# Substitutions in a nanobody directed at an acyl carrier protein

Target, the acyl carrier protein of *Pleionea mediterranea*: MWNMTARDNWKVQSTAVTDRIAPNLVEDLLMSSINISQTVRQQLIETLSLDLTVDELTHDTPLLGNFPEFDSMAIVSVITGLEETFGFTAEDDDLTAEIFETVGSLVEFVAEKTQS

Starting binder, a 126-residue nanobody: QVQLVESGGGLVQAGDSLRLSCAASGRTFSIFIMGWFRQALGKEREFVAVIQWIGGRTYYTDSVKGRFTISRDNAKNTVYLQMNSLKPEDTAVYYCARRESSYSSRSSPPGEFDYWGQGTQVTVSS

Here is the predicted structure of the unmutated complex.
């Protein structure tokens, strides 16, 4: 058995090993959020016929009042498409102005409907 | 750069509750997870709880399940740890941490976090 008392980050068999962080958990959580975000943004681009890439349509991008293409008919089309793509049903009480404030707020709404 | 500031620690009796807060300033990405870790004197830092910012899924280490609740307030850019039924074994410095998402992925090993707060001391007397 060897000891390390220096600050050189040597491995110590008898004292350093504890419960590990679950590394795959972190990556699974991040990947699921990335996949949801990319899909929602792609749906917005396609439904609204935006001349943008997914990377250009950031989460901070405003929706209501920003894109002239995002009118009341477009809202219905976007929600219908998301319901079909993600397999959820939006209730009337769910569809508030807050979920349409930004791209990010819509992504969060979809993620909550999909994860719950 | 993201800055994380913990607050809410203190000295309490066994069975008491505390609520920790972690306020974040500065932003780089909107896809990330937040977590709480703790380090008792003379021990390795250990995972306590994690929350998915987009999606809200949570996970806890076994020793705190049913007693601790991680939550978030997106509008305040703040994550919380509600700690109920505290035990002397929960005594530690509690750290807030954030793991950023990037498709170009940072050098952080799996399970490691990119940003850490300064820590807040929680002491539970018997």
């Amino acid at each position: 058995m060897w000891n390390m008392t220096a600050r050189d980050n040597w491995k110590v068999q008898s004292t350093a090993v504890t419960d590990r962080i679950a590394p795959n958990l972190v990556e699974d959580l991040l990947m699921s959020s990335i996949n949801i975000s990319q899909t929602v943004r792609q749906q917005l681009i396609e439904t609204l016929s935006l001349d943008l890439t997914v990377d250009e349509l950031t989460h901070d991008t405003p929706l209501l009042g920003n894109f002239p293409e995002f009118d009341s008919m477009a809202i219905v089309s976007v929600i219908t498409g998301l319901e079909e793509t993600f397999g959820f049903t939006a209730e009337d009480d769910d569809l508030t102005a807050e979920i349409f404030e930004t791209v990010g707020s819509l992504v969060e709404f979809v993620a909550e409907k999909t994860q719950s | 750069q993201v800055q994380l500031v913990e607050s809410g620690g203190g000295l309490v009796q066994a069975g008491d509750s505390l609520r920790l807060s972690c306020a974040a300033s500065g932003r780089t990405f909107s896809i990330f997870i937040m977590g709480w870790f703790r380090q008792a004197l003379g021990k390795e830092r250990e995972f306590v709880a994690v929350i998915q910012w987009i999606g809200g899924r949570t996970y806890y280490t076994d020793s705190v399940k049913g007693r601790f609740t991680i939550s978030r307030d997106n509008a305040k850019n703040t994550v919380y740890l509600q700690m109920n039924s505290l035990k002397p074994e929960d005594t530690a410095v509690y750290y807030c941490a954030r793991r950023e998402s990037s498709y170009s992925s940072r050098s952080s090993p799996p399970g490691e976090f990119d940003y850490w707060g300064q820590g807040t001391q929680v002491t539970v007397s018997s």

The modelled site centred on a helical stretch of the target, where hydrophobic Leu25, Val26, Leu29, Leu30 and Ile34 lay beside Glu27 and Ser33. The binder also reached target His59, in a loop, and the acidic target pair Glu108 and Glu112. All structures and outcomes were computed, with each change judged from a predicted interface and nothing measured.

Numbering is sequential along each chain and follows no antibody scheme. Residues belong to the binder unless identified as the target's.

## Mutant 1

With Ser30 to Val, Gly55 to Ser, Tyr103 to Arg and Gly111 to Ser installed, the nanobody was predicted to be a far inferior binder to the starting design. Ser30 in CDR1 had hydrogen-bonded to target His59, which a valine side chain cannot do. Both glycines had grazed the target, while Tyr103 had no consistent contact. The mutant could not be placed reliably, so no single cause emerged, and the starting design was kept.

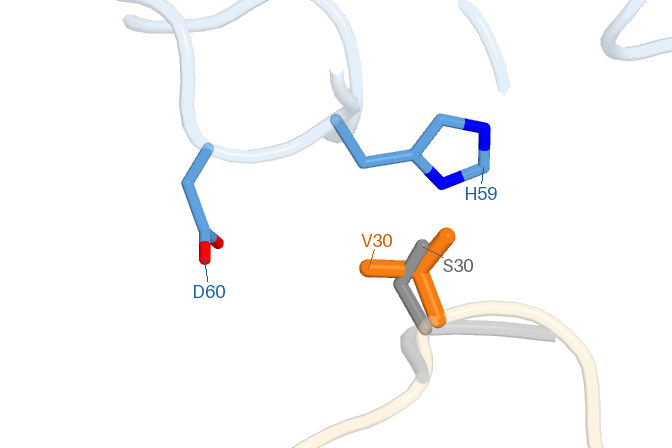
Ser30 to Val near target His59 and Asp60, overlaid on the earlier pose, with the old side chain gray, the new one orange and target residues blue. Dashes in these pictures mark polar contacts in a single prediction; the text follows the consensus of the predictions, so the two can differ.

## Mutant 2

Val50 to Trp, Ile54 to His and Arg99 to Ile seemed to diminish predicted affinity greatly and were discarded. Val50 had rested on target Leu29, and Ile54 on target Ser33 and Val107. Arg99 had lain against target Val26 and formed a salt bridge with target Glu27. No dependable complex was obtained. Crowding by tryptophan, greater polarity at position 54 and loss of the charge pair were all plausible causes.

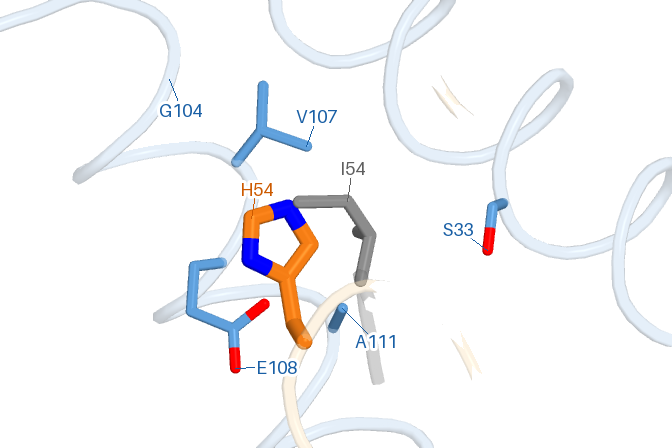
Ile54 to His, overlaid on the earlier pose, among target Ser33, Val107 and Glu108.

## Mutant 3

Under Phe29 to Tyr, Ser30 to Asp and Gln52 to Asn, the computed interaction was favoured, and this mutant became the running best. Phe29 had lacked a stable partner, whereas Tyr29 lay against target Gly104 and Ser105 and made a backbone hydrogen bond to target His59. Asp30 gave up the serine's contacts with that histidine. The shorter Asn52 kept hydrogen bonds to the target's Leu29 backbone and Ser33 but lost the one to target Ser32, and Val50 left target Leu29. The new tyrosine contacts may have outweighed these losses, although this mutant did not separate the three changes.

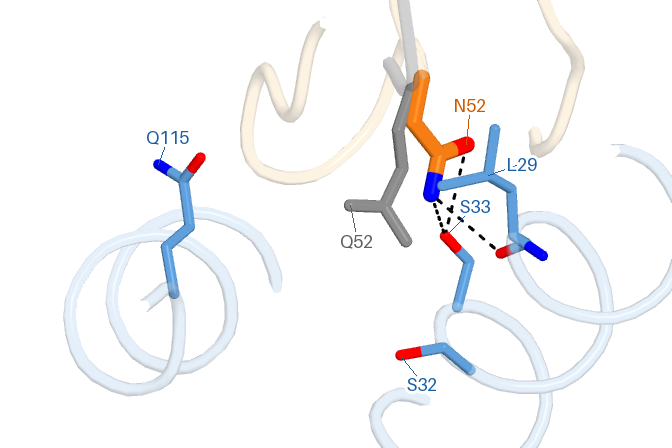
Gln52 to Asn beside target Leu29, Ser32 and Ser33.

## Mutant 4

For Gly55 to Lys, Tyr59 to Phe and Pro110 to His, predicted affinity declined steeply, and the running best stood. The Gly55 backbone had hydrogen-bonded to target Glu108, Tyr59 had contacted target Leu25, and Pro110 had brushed target Arg20 and Pro23. Lysine might seem suited to a neighbouring glutamate, but no reliable binding mode was found. One possibility was that CDR2 could not accommodate a side chain at position 55.

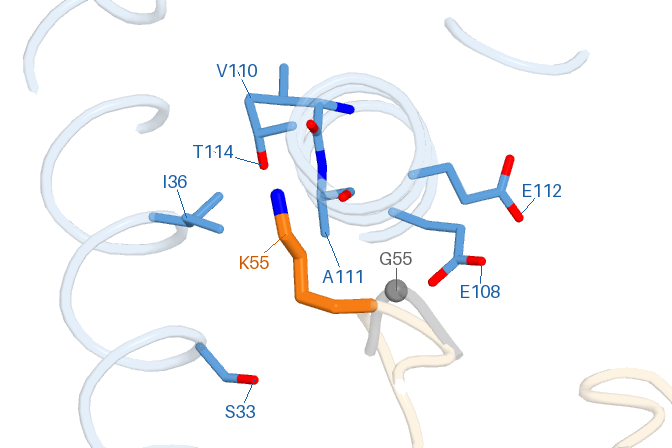
Gly55 to Lys, overlaid on the earlier pose, near target Glu108, Ala111 and Glu112.

## Mutant 5

The combination of Ile33 to Val, Gly55 to Asn, Gly56 to Trp and Arg57 to Ile was judged a large loss for predicted binding and was dropped. Ile33 had covered target Val26, Leu29 and Leu30, Arg57 had leaned on target Leu29, and Gly56 had skimmed target Gln115. The mutant's position on the target was uncertain. Replacing consecutive glycines may have distorted the backbone that bonded to target Glu108.

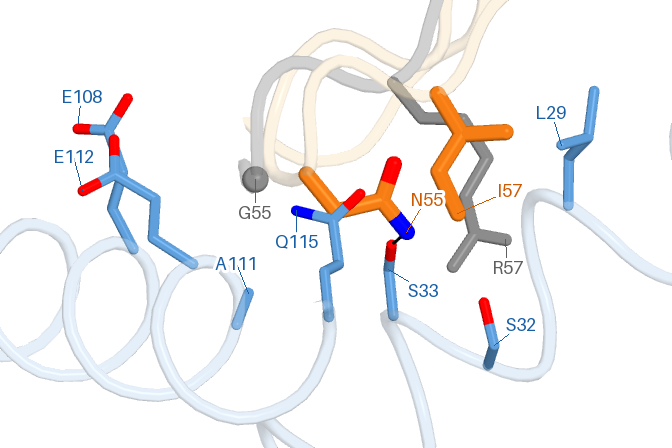
Gly55 to Asn and Arg57 to Ile, with target Leu29, Glu108 and Gln115.

## Mutant 6

Following Ile33 to Met, Trp53 to Tyr, Arg57 to Thr and Glu112 to Asp, the target was expected to be bound far worse than by the running best, which was retained. Trp53 and the binder's Glu112 had made only marginal contacts, while Ile33 and Arg57 both lay against target Leu29. Disturbing the fit around that leucine was a possible cause, but there was no trustworthy structure to confirm it.

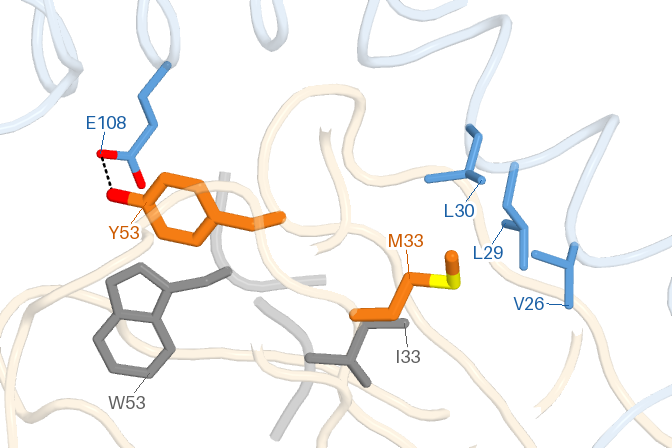
Ile33 to Met and Trp53 to Tyr, with target Val26, Leu29, Leu30 and Glu108.

## Mutant 7

With Pro110 to Arg installed, the nanobody was predicted to be a superior binder and became the running best. The CDR3 proline had lightly touched target Arg20 and Pro23, and the arginine made similarly faint contact with target Pro23, Asn24 and Glu27. These contacts alone did not explain the gain. A positive charge near the glutamate, or a loop freed from proline's rigidity, may have helped.

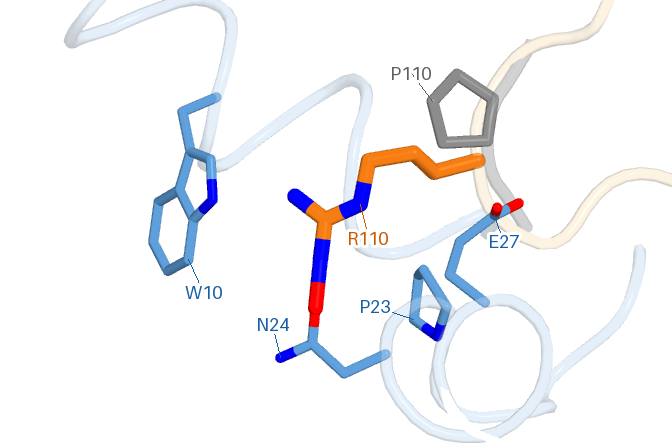
Pro110 to Arg near target Pro23, Asn24 and Glu27.

## Mutant 8

Gly55 to His, Arg57 to Trp and Tyr59 to Arg appeared to diminish modelled affinity severely and were not kept. Gly55 had bonded to target Glu108, Arg57 had contacted target Leu29 and Gln115, and Tyr59 had covered target Leu25 and Leu29. No well-defined complex remained. Added bulk in CDR2 and a charge facing two leucines could each have contributed.

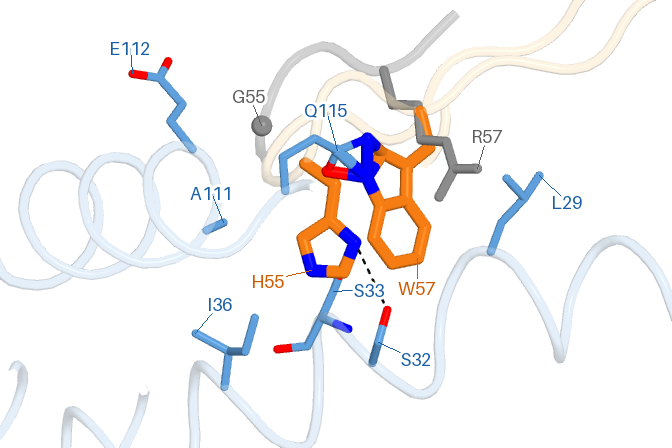
Gly55 to His and Arg57 to Trp, with target Leu29, Ser33, Ala111 and Gln115.

## Mutant 9

Under Gly55 to Ala alone, the predicted interaction was strongly disfavoured, and glycine was retained. At a position whose backbone had hydrogen-bonded to target Glu108, one added methyl group was enough to prevent reliable placement. The loop probably needed either a conformation accessible mainly to glycine or an approach too close for any side chain. This agreed with the serine, lysine, asparagine and histidine mutants, without clearing their other substitutions.

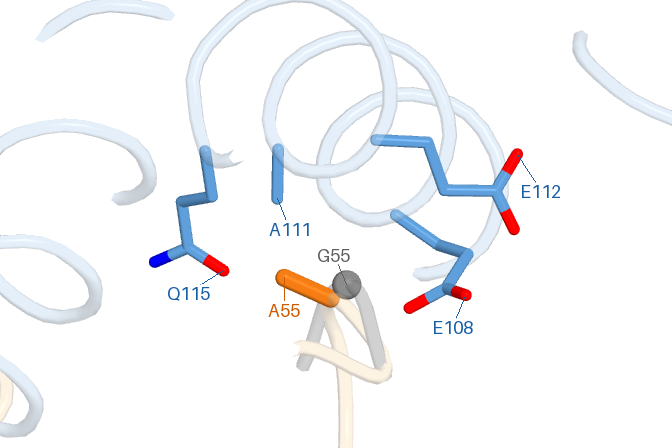
Gly55 to Ala, overlaid on the earlier pose, near target Glu108, Ala111, Glu112 and Gln115.

## Mutant 10

For Tyr29 to Trp, Glu100 to Trp and Ser101 to Thr, computed affinity declined sharply, and the mutant was set aside. Trp29 preserved the tyrosine's contacts with target His59, Gly104, Ser105 and Glu108. Thr101 settled against target Leu30, while Trp100 found no lasting partner. Val50 and Ile54 gained hydrophobic contacts, but Arg99 lost its contact with target Val26. These mixed changes did not account for so large a decline.

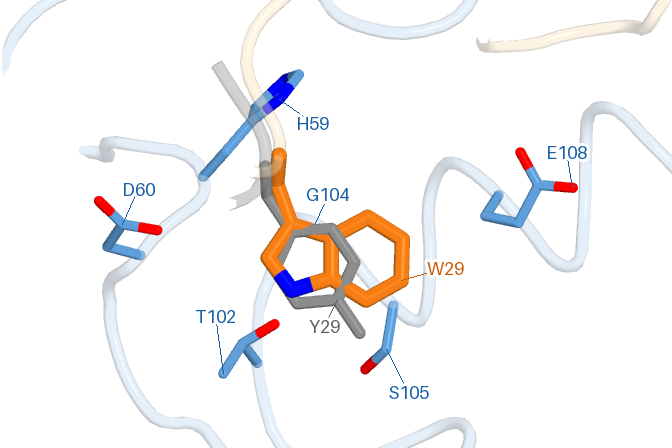
Tyr29 to Trp among target His59, Gly104, Ser105 and Glu108.

## Mutant 11

Ile31 to Asp, Arg110 to Glu and Glu112 to Asp together amounted to a large loss for predicted binding and were rejected. Ile31 had sat against target Ser33, Ile34 and His59, and Arg110 had been near target Glu27. The mutant had no credible placement. Burying a carboxylate at position 31 and bringing like charges together at position 110 were both likely penalties.

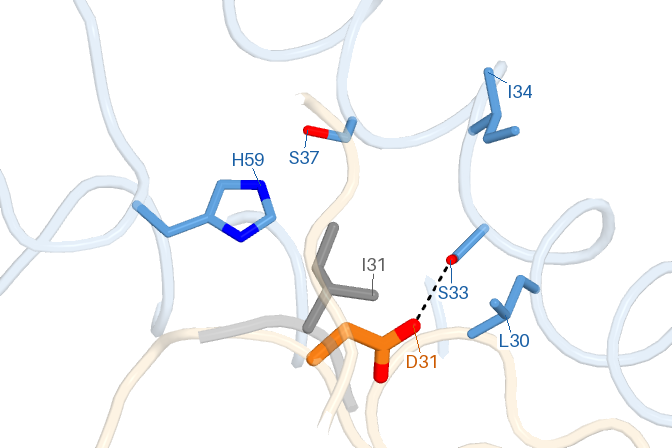
Ile31 to Asp beside target Ser33, Ile34 and His59.

## Mutant 12

Following Ile31 to Leu, the target was predicted to be bound far worse than by the running best, so isoleucine stayed. Leucine still contacted target Ile34 and His59 but lost target Ser33. The binder shifted, and its new contacts, including a hydrogen bond from Tyr59 to target Asp28, did not compensate. Because the two side chains are hydrophobic isomers, this position appeared to depend on shape, probably isoleucine's branch next to the backbone.

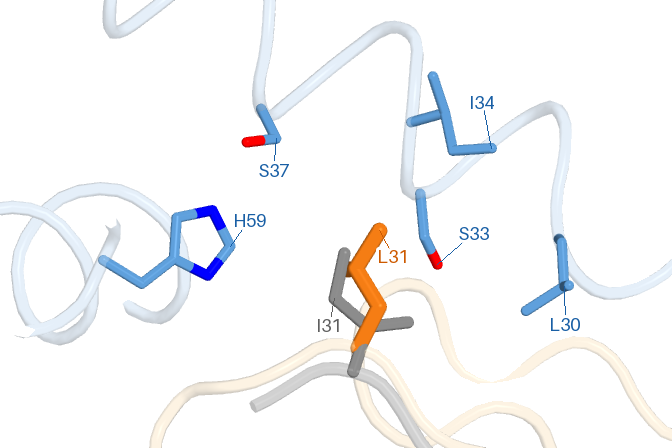
Ile31 to Leu beside target Leu30, Ser33, Ile34 and His59.

## Mutant 13

With Phe113 to Arg installed, the nanobody was modelled as a far inferior binder and was not carried forward. Phe113 had only grazed target Val26, and arginine made no consistent contact. The binder nevertheless moved: Tyr29 lost target His59, Gly104 and Ser105, while Ile33 and Phe37 met target Trp10. The phenyl ring may have supported the shape of CDR3 in a way that a charged side chain could not.

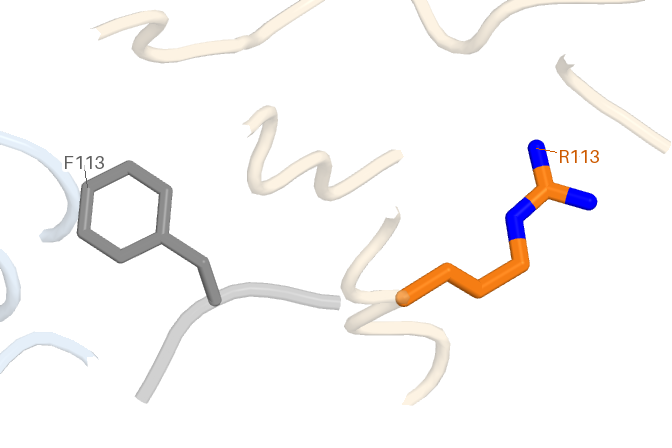
Phe113 to Arg, with the earlier binder overlaid on the new pose and no target residue near enough to draw.

## Mutant 14

Arg57 to Lys seemed to leave predicted affinity about intact, and the running best kept its arginine. Lysine maintained the contact with target Leu29 but not that with target Gln115. The latter therefore looked dispensable, and the long aliphatic stem of either residue probably served against the leucine.

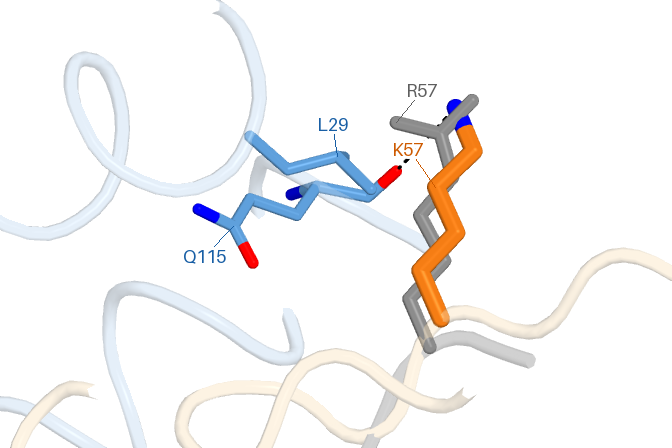
Arg57 to Lys with target Leu29 and Gln115.

## Mutant 15

Under Phe113 to Val, the modelled interaction was disfavoured, and phenylalanine was kept. Valine made no steady contact, and Arg99 came away from target Val26, although Ser101 gained target Leu30. The penalty was smaller than with arginine, suggesting that hydrophobic character helped here but that a larger ring better supported neighbouring residues.

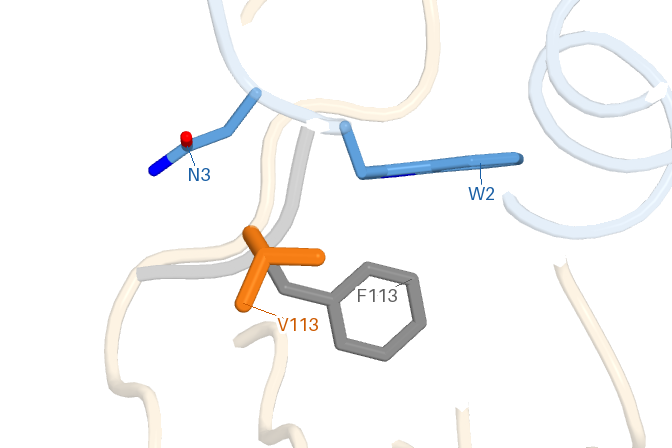
Phe113 to Val, with the earlier binder overlaid on the new pose, near target Trp2 and Asn3.

## Mutant 16

For Phe32 to Met, Ile33 to Val, Glu100 to Asp and Ser108 to Thr, predicted affinity improved, giving a new running best. Val33 covered target Val26, Leu29 and Leu30 as isoleucine had. Positions 32 and 100 still only brushed target Leu30, and position 108 still had no stable partner. Phe113, however, now rested firmly on target Val26. A subtle repacking may have been responsible, though no single substitution could be credited. The result also suggested that Val33 had not been the main liability in mutant 5.

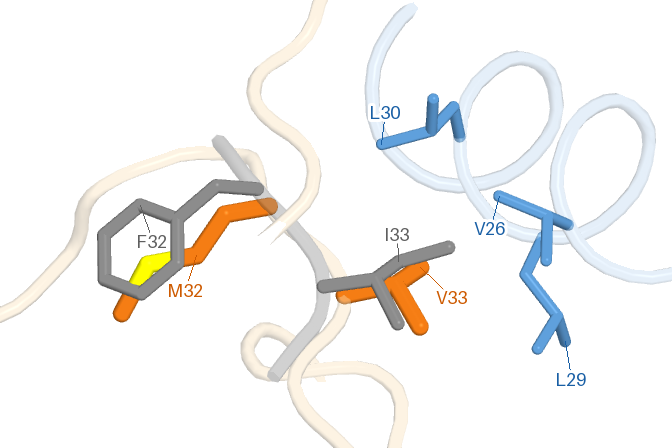
Ile33 to Val and Phe32 to Met, with target Val26, Leu29 and Leu30.

## Mutant 17

The set of Asn52 to Lys, Tyr59 to Pro and Arg110 to Leu was judged a large loss for computed binding and was discarded. Asn52 had hydrogen-bonded to target Leu29 and Ser33, and Tyr59 had covered target Leu25 and Leu29. Arg110 had by now formed a hydrogen bond to target Asn24 and lay against target Glu27. No reliable complex was predicted. Lysine was probably too long for the asparagine's site, proline could disrupt the strand, and leucine lacked a polar group to replace the arginine's.

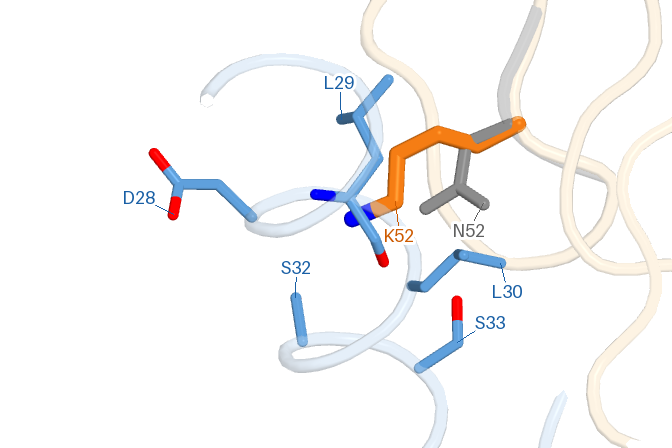
Asn52 to Lys, overlaid on the earlier pose, near target Leu29, Ser32 and Ser33.

## Mutant 18

Following Tyr29 to Phe, a return to the starting residue, the target was expected to be bound worse than by the running best, so tyrosine remained. Without the hydroxyl, the residue lost its contacts with target Gly104, Ser105 and Glu108, along with the backbone hydrogen bond to target His59. Ile54 also exchanged target Ser33 for target Val107. This isolated a benefit of Tyr29. A ring bearing a polar group may suit this surface, since tryptophan had also held these contacts, albeit in a much poorer mutant.

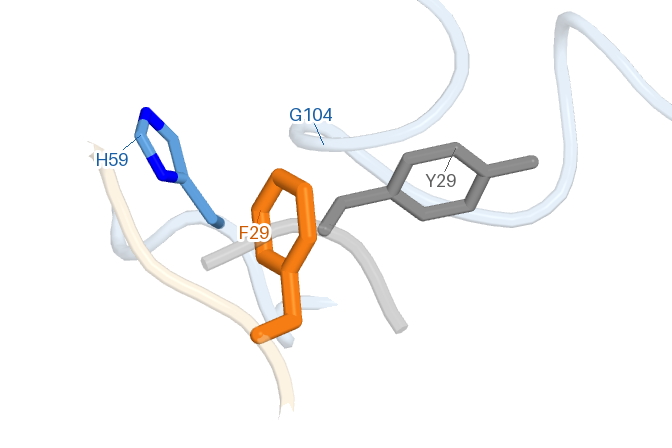
Tyr29 to Phe, with the earlier binder overlaid on the new pose, near target His59 and Gly104.

## Final design and target preferences

Mutant 16 was the best design overall and was predicted to bind far better than the start. It carried Phe29 to Tyr, Ser30 to Asp, Phe32 to Met, Ile33 to Val, Gln52 to Asn, Glu100 to Asp, Ser108 to Thr and Pro110 to Arg, and its interface was modelled with confidence.

Final sequence: QVQLVESGGGLVQAGDSLRLSCAASGRTYDIMVMGWFRQALGKEREFVAVINWIGGRTYYTDSVKGRFTISRDNAKNTVYLQMNSLKPEDTAVYYCARRDSSYSSRSTPRGEFDYWGQGTQVTVSS

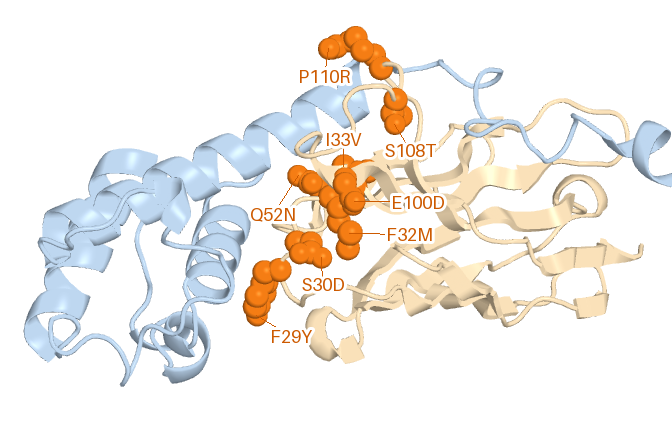
The final complex, with the target pale blue, the binder pale orange and side chains that differ from the start as orange spheres.

The predictions favoured a close hydrophobic fit over the target's Leu25, Val26, Leu29, Leu30 and Ile34. This came from isoleucine at binder position 31, valine or isoleucine at 33, tyrosine at 59 and phenylalanine at 113. An amide side chain at 52 supplied hydrogen bonds to the same helix, and either arginine or lysine served at 57.

Around that core, they favoured tyrosine at 29 to reach target His59, Gly104 and Ser105, and glycine at 55 beside target Glu108. Positive side chains complemented the acidic rim, with Arg99 and Arg110 at target Glu27, Arg27 at target Asp60 and Arg72 at target Glu108, although only Arg110 was tested alone.

The clearest changes to avoid were adding a side chain at 55, altering the branching at 31, removing the hydroxyl at 29 and placing a small or charged residue at 113. Combined substitutions also argued, less directly, against acidic residues at 31 or 110 and extra bulk in CDR2.